# Designing a minibinder for a Linum phytocyanin domain-containing protein

The target is a phytocyanin domain-containing protein from Linum.

Target sequence: MEQSCFVSSAITALLLLLVHGQSLFAGATTYTVGGLDGWTMEQAKIWPKGKSFKAGDYLEFTYNYEFVNVITTAKKTEYDQCKLPVFGIYQSGRDFIRLHRGHNYFFSGMGGQCQLGFKMAIFAE

Starting binder sequence: SKEALAKRLAPKIKDPKKRKSYEKGLEAVKELDAGKDPDEVLRKHGRDVAFFNPKFPELVLEELGDAGKEIGKEAILAYEKYNKIYQRLKAQ

Computed backbone of the complex, before any changes:
Amino acid sequence: MEQSCFVSSAITALLLLLVHGQSLFAGATTYTVGGLDGWTMEQAKIWPKGKSFKAGDYLEFTYNYEFVNVITTAKKTEYDQCKLPVFGIYQSGRDFIRLHRGHNYFFSGMGGQCQLGFKMAIFAE
Amino acid sequence: SKEALAKRLAPKIKDPKKRKSYEKGLEAVKELDAGKDPDEVLRKHGRDVAFFNPKFPELVLEELGDAGKEIGKEAILAYEKYNKIYQRLKAQ
């Protein structure tokens, strides 16, 4: 009688751990920003609409490094003011950037581009 | 129109080298929009065409302030539309 109750509780606890463990061990999703168009000012505006992002996911940025770059920051003031951070400057032409929980801000720091609207805000749960 | 805006703003670009680059860029975009062969258009106007110069958005904001914003946006959009052709031509 009590052995049956203990087994049922243990199975329930194991199932809860498996469900939570599977969530913790679920692989990161990688999104290609702008799809085939890549990292562009137009895609920065439209691409994130209707998408849901999670902390630990990756964004892939593809672009011509002679014309644009990728700046990432968690600080809204740097994003709003197009201010270059000390870290989070990418210029390789293909970058994978991990999403932090909360607000993730991206822009092109090449001269004038951010001020002209080349910026993207992503919220990750 | 892009042509009307360009004619208004080109004389305000005081550096003659930058002004020439801007004017060449406008002509190249006009020819591309008219359906001319992209390879021929970009060879004719060269790789320093303003709409494909990464420093041009900064230049128009410095020279024109807020009045240069629309031109700067047009330059980025023209690059985005024709960048694959530009990439091929710069390798030559």

Every structure and binding outcome described here is computationally predicted rather than measured.

## Binder helices 3 and 4

Should the binder substitutions P54->N and K90->H go into an affinity-maturation round?

Prediction: Yes; they seem to boost binding greatly, and this design replaces the starting one as the baseline. On binder helix 3, N54 keeps proline's contact with target F67, leaves target E66 and hydrogen-bonds to target Q113. On helix 4, H90 loses lysine's salt bridge to target E66. Binder A50 and F51 now also meet F67, which may outweigh contacts lost at target G111, G112 and Q113. Neither substitution can take the credit alone.

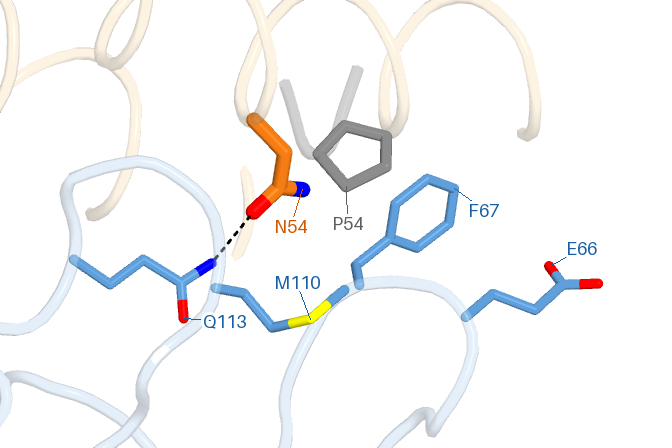
P54->N, with the old side chain gray, the new one orange and target E66, F67, M110 and Q113 blue. Here and below, any dashes link polar atoms that lie close in one sampled model; a bond that most other predictions lack is treated as absent in the text.

Does P57->L strengthen or weaken the complex?

Prediction: Weakens it greatly, so the baseline stands. Proline only grazes target L116, whereas leucine rests against it. Binder I76 gains contact with target Q113, but binder E80 loses its hydrogen bond to the target E42 backbone. These shifts hardly explain so large a drop.

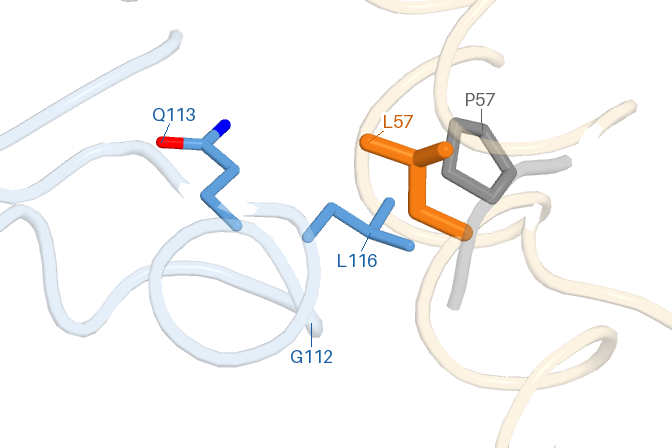
P57->L beside target G112, Q113 and L116.

Is E80->D affinity-enhancing, affinity-reducing or affinity-neutral?

Prediction: Affinity-reducing, so binder E80 stays. From helix 4, glutamate contacts target T40 and M41 and hydrogen-bonds to the backbone of M41 and E42. Aspartate retains only the T40 contact and the M41 bond. The charge is unchanged, so shorter reach is the likely cost.

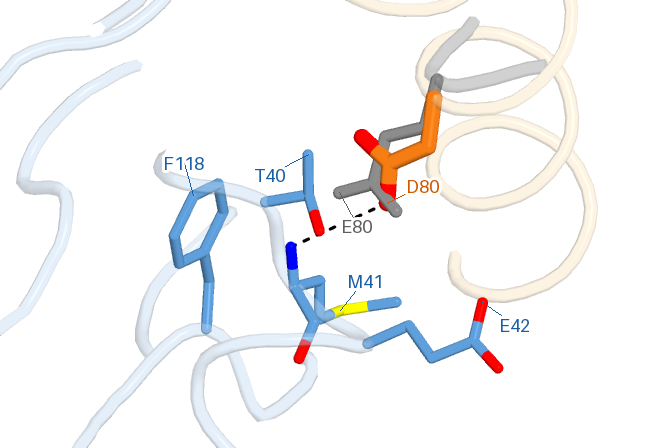
E80->D beside target T40, M41, E42 and F118.

Is the design with E58->D and G72->I an improvement over the baseline?

Prediction: No, it is a long step backward, and both are dropped. In the baseline, binder E58 lies against target G111 and binder G72 skims target L116; the new design cannot be placed reliably on the target. Isoleucine may crowd a space that suits glycine, though its effect is not isolated.

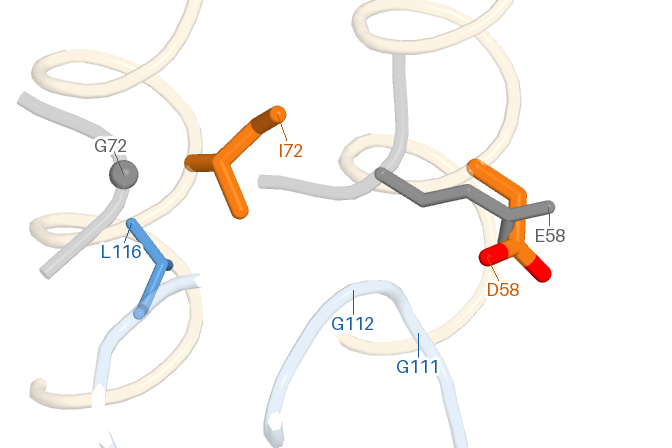
E58->D and G72->I with target G111, G112 and L116.

If N54->V is made, would you call the result a stronger or weaker binder?

Prediction: Stronger, and it becomes the baseline. Valine gives up the hydrogen bond to target Q113 but stays against target F67, whose ring may prefer a small nonpolar neighbour. Binder Y79 also gains contact with target V68, and binder N83 forms a hydrogen bond to target N64.

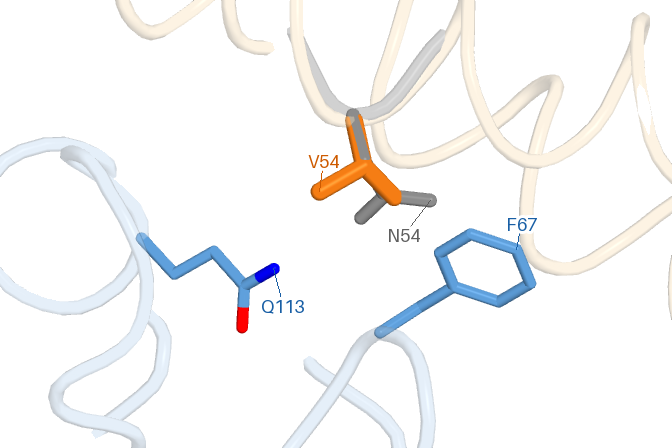
N54->V beside target F67 and Q113.

## Around target L116 and F67

Should L61->Y and E80->I go into an affinity-maturation round?

Prediction: No; they seem to undermine binding severely. Baseline L61 sits against target G112 and L116, and baseline E80 bonds to the target backbone, but the new design has no dependable binding arrangement. Tyrosine may be too bulky, and isoleucine's side chain cannot hydrogen-bond; either could be responsible.

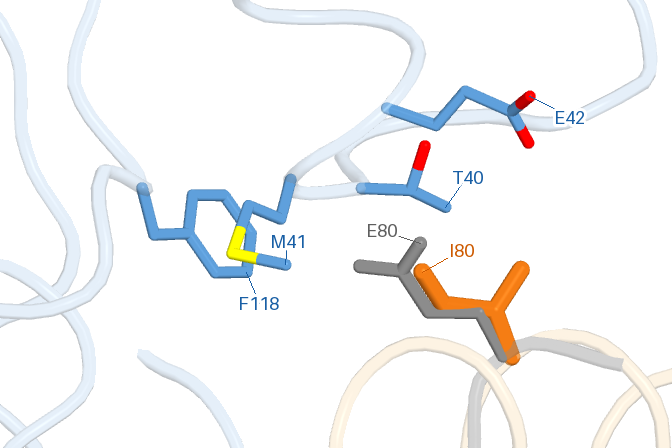
E80->I overlaid on the baseline's pose, with target T40, M41, E42 and F118.

Does L61->R strengthen or weaken the complex?

Prediction: Weakens it, so leucine remains on helix 3. Arginine contacts target Q115 in place of G112 and L116. A long, charged side chain probably fits that nonpolar patch less well.

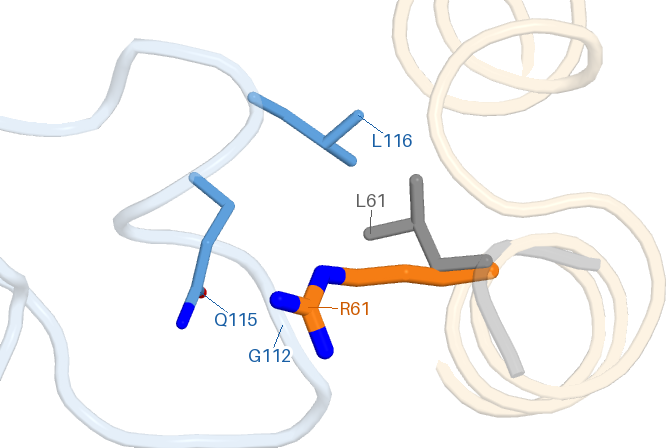
L61->R beside target G112, Q115 and L116.

How would you categorise R47->Y with K84->L: affinity-enhancing, affinity-reducing or affinity-neutral?

Prediction: Affinity-neutral, and the baseline is unchanged. Binder position 47 trades a salt bridge to target E66 for contact with target F67. Position 84 loses its salt bridge to target D37, which leucine hardly reaches. Either these bridges contribute little or the new packing compensates.

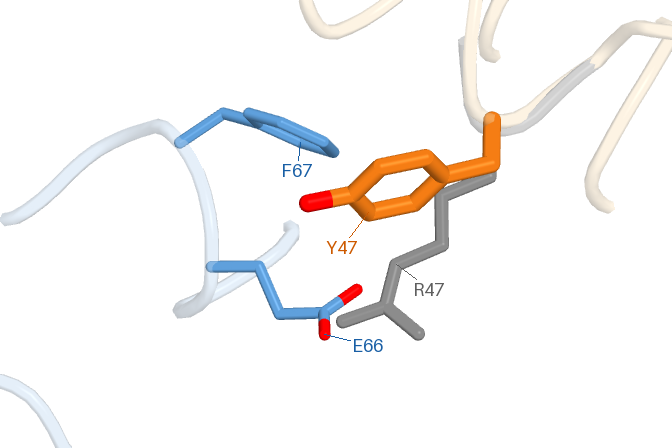
R47->Y beside target E66 and F67.

Is the design with F51->M and L61->S an improvement over the baseline?

Prediction: No, it is a major step backward and is set aside. Methionine preserves phenylalanine's contact with target F67, but serine loses leucine's hold on target G112 and L116 and finds no lasting replacement. Uncovering that patch plausibly hurts, though methionine may share the blame.

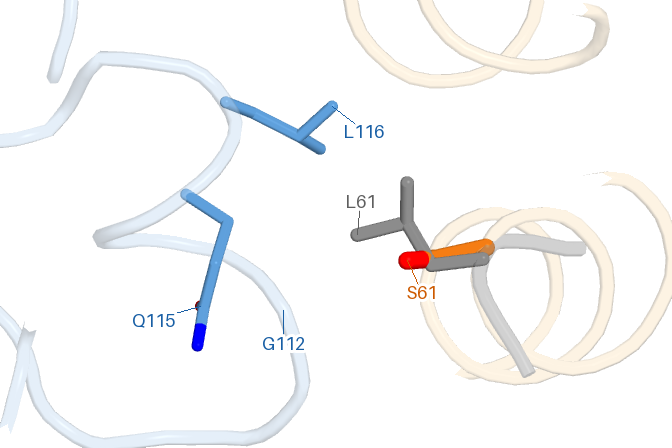
L61->S beside target G112, Q115 and L116.

With E58->R and L61->I, would you expect a stronger or weaker binder?

Prediction: Much weaker, so neither is kept. Arginine touches target G111 as glutamate does, while isoleucine keeps target L116 but loses G112. Leucine's particular shape may matter, but the charge reversal at binder position 58 could also contribute.

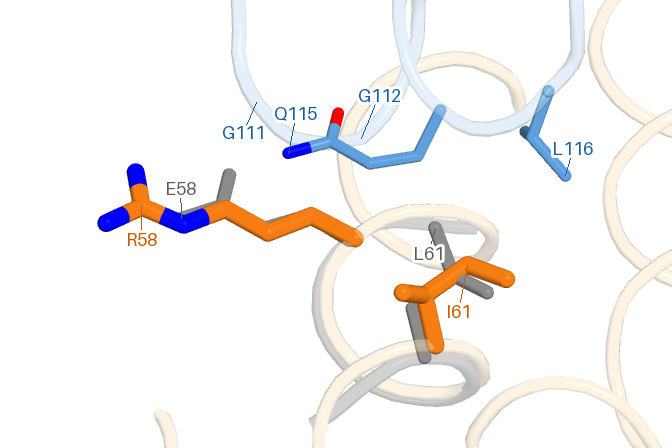
L61->I and E58->R with target G111, G112, Q115 and L116.

Should R47->A and F51->M go into an affinity-maturation round?

Prediction: No; they seem to undermine binding. Alanine forfeits the salt bridge to target E66 and only brushes target F67, while methionine maintains contact with that ring. Binder N83 also loses its bond to target N64. Thinner coverage of F67 is a possible cause that cannot be assigned to either substitution alone.

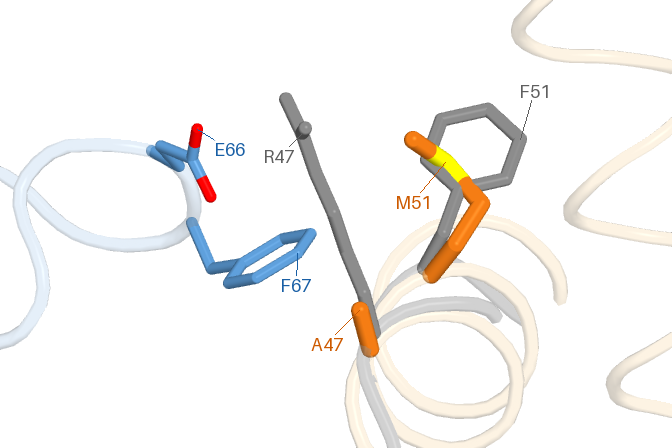
R47->A and F51->M with target E66 and F67.

Do K69->L and K84->E strengthen or weaken the complex?

Prediction: They weaken it, so both helix 4 lysines stay. Binder K69 leans on target L116, whereas leucine scarcely reaches target Q115 or L116. Binder E84 replaces a salt bridge with a like charge near target D37. Lost packing and repulsion may both count.

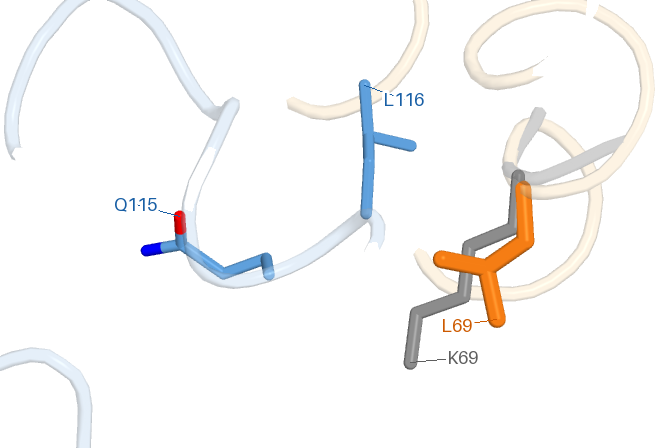
K69->L beside target Q115 and L116.

## Target M41 and the surrounding loops

Is L77->Y together with A50->L affinity-enhancing, affinity-reducing or affinity-neutral?

Prediction: Affinity-enhancing, and both enter the baseline. Binder L50 meets target F67 with a larger side chain than alanine's. Binder Y77 keeps leucine's contact with target M41 and extends to target E42. Fuller packing at either site could explain the gain.

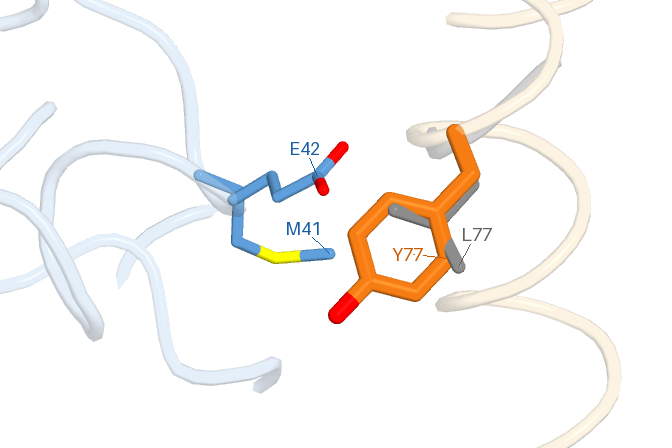
L77->Y beside target M41 and E42.

Is the E58->N design an improvement over the baseline?

Prediction: No, it is on par, so glutamate stays. Both residues lie against target G111, suggesting that this contact does not need a negative charge.

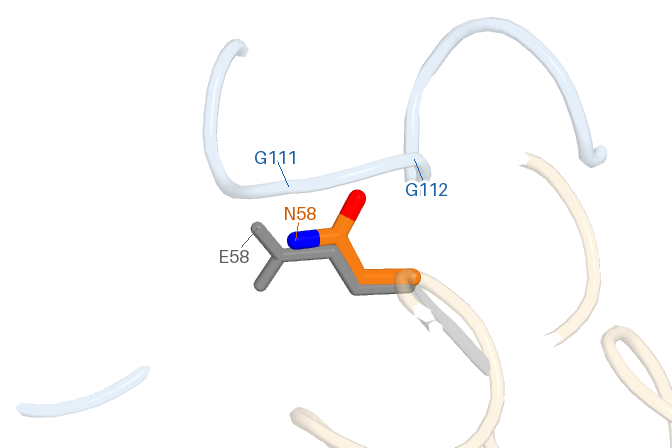
E58->N beside target G111 and G112.

If R47->N is made, is the result a stronger or weaker binder?

Prediction: Neither; it is comparable, and arginine is retained. Arginine forms a salt bridge with target E66 and, in this baseline, also touches target F67. Asparagine offers a hydrogen bond to E66 instead, apparently an adequate exchange.

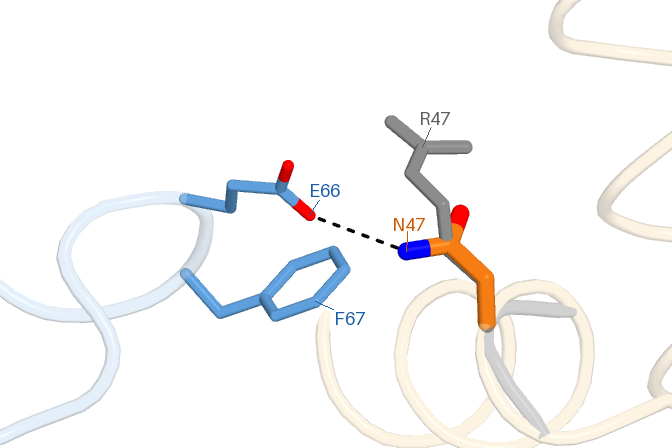
R47->N beside target E66 and F67.

Should L50->K and E80->G go into an affinity-maturation round?

Prediction: No; they seem to undermine binding sharply. Lysine still contacts target F67 but brings a charge near it. Glycine loses glutamate's packing and backbone bond at target M41 and only grazes target T40. Binder N83's bond to target N64 also disappears. The cost of shortening binder E80 earlier suggests that glycine accounts for some of the drop.

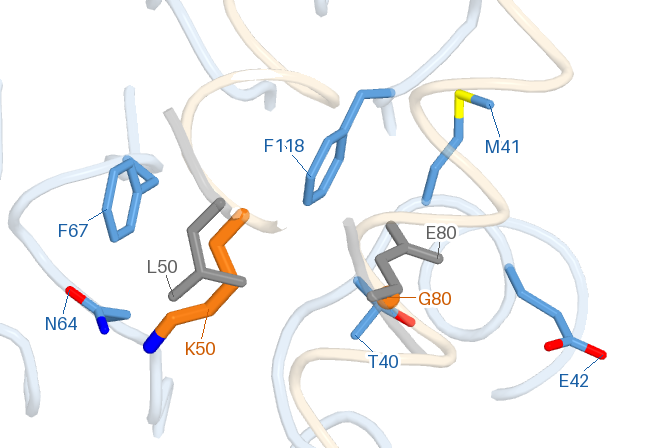
E80->G and L50->K with target T40, M41, E42, N64 and F67.

Does K84->R strengthen or weaken the complex?

Prediction: Does neither, so lysine stays. Arginine keeps the positive charge but makes only glancing contact with target D37, suggesting that lysine's salt bridge there is dispensable.

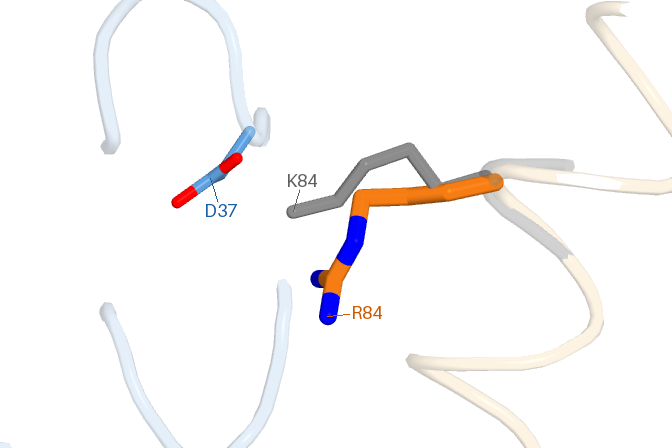
K84->R beside target D37.

Would you categorise N83->Q as affinity-enhancing, affinity-reducing or affinity-neutral?

Prediction: Affinity-neutral, and it is not carried forward. The longer amide on helix 4 preserves the hydrogen bond to target N64 and adds packing against it, without evident benefit.

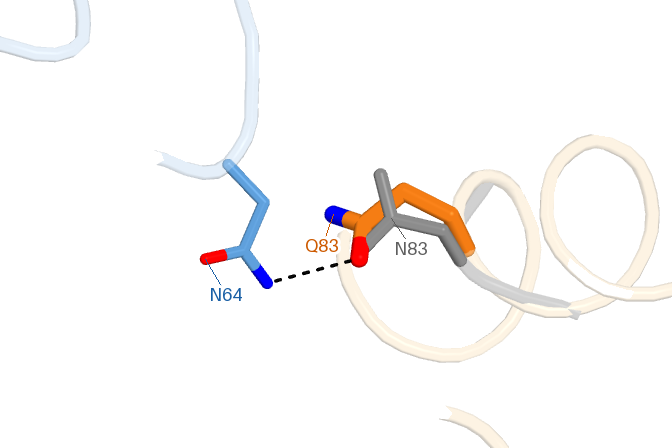
N83->Q beside target N64.

## The whole interface

The best design carries A50->L, P54->V, L77->Y and K90->H. Its interface is modelled with confidence, and it is predicted to bind far better than the starting design.

Final binder sequence: SKEALAKRLAPKIKDPKKRKSYEKGLEAVKELDAGKDPDEVLRKHGRDVLFFNVKFPELVLEELGDAGKEIGKEAIYAYEKYNKIYQRLHAQ

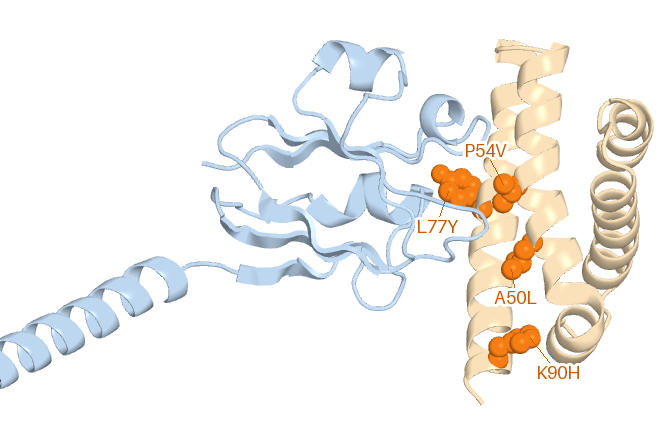
The final complex, with the target pale blue, the binder pale orange and side chains that differ from the start as orange spheres.

The predictions favor nonpolar packing around target F67, supplied by binder L50, F51, V54 and Y79. At position 54, valine is preferred even to a hydrogen-bonding asparagine. Against target G112 and L116 they favor leucine at binder position 61, with binder K69 and K73 also resting on L116. At target M41 they favor binder E80, which has the reach both to pack and to bond to the backbone, alongside binder I76 and Y77. The benefit of Y77 is seen only together with L50.

The polar contacts look more forgiving: binder positions 47 and 58 accept asparagine, 83 accepts glutamine and 84 accepts arginine. The predictions argue against leucine at binder position 57, replacing L61, and shortening or removing the acidic side chain of E80. On the less certain evidence of paired substitutions, they also discourage lysine at 50, methionine at 51, leucine at 69, bulk at 72 and a negative charge at 84 facing target D37.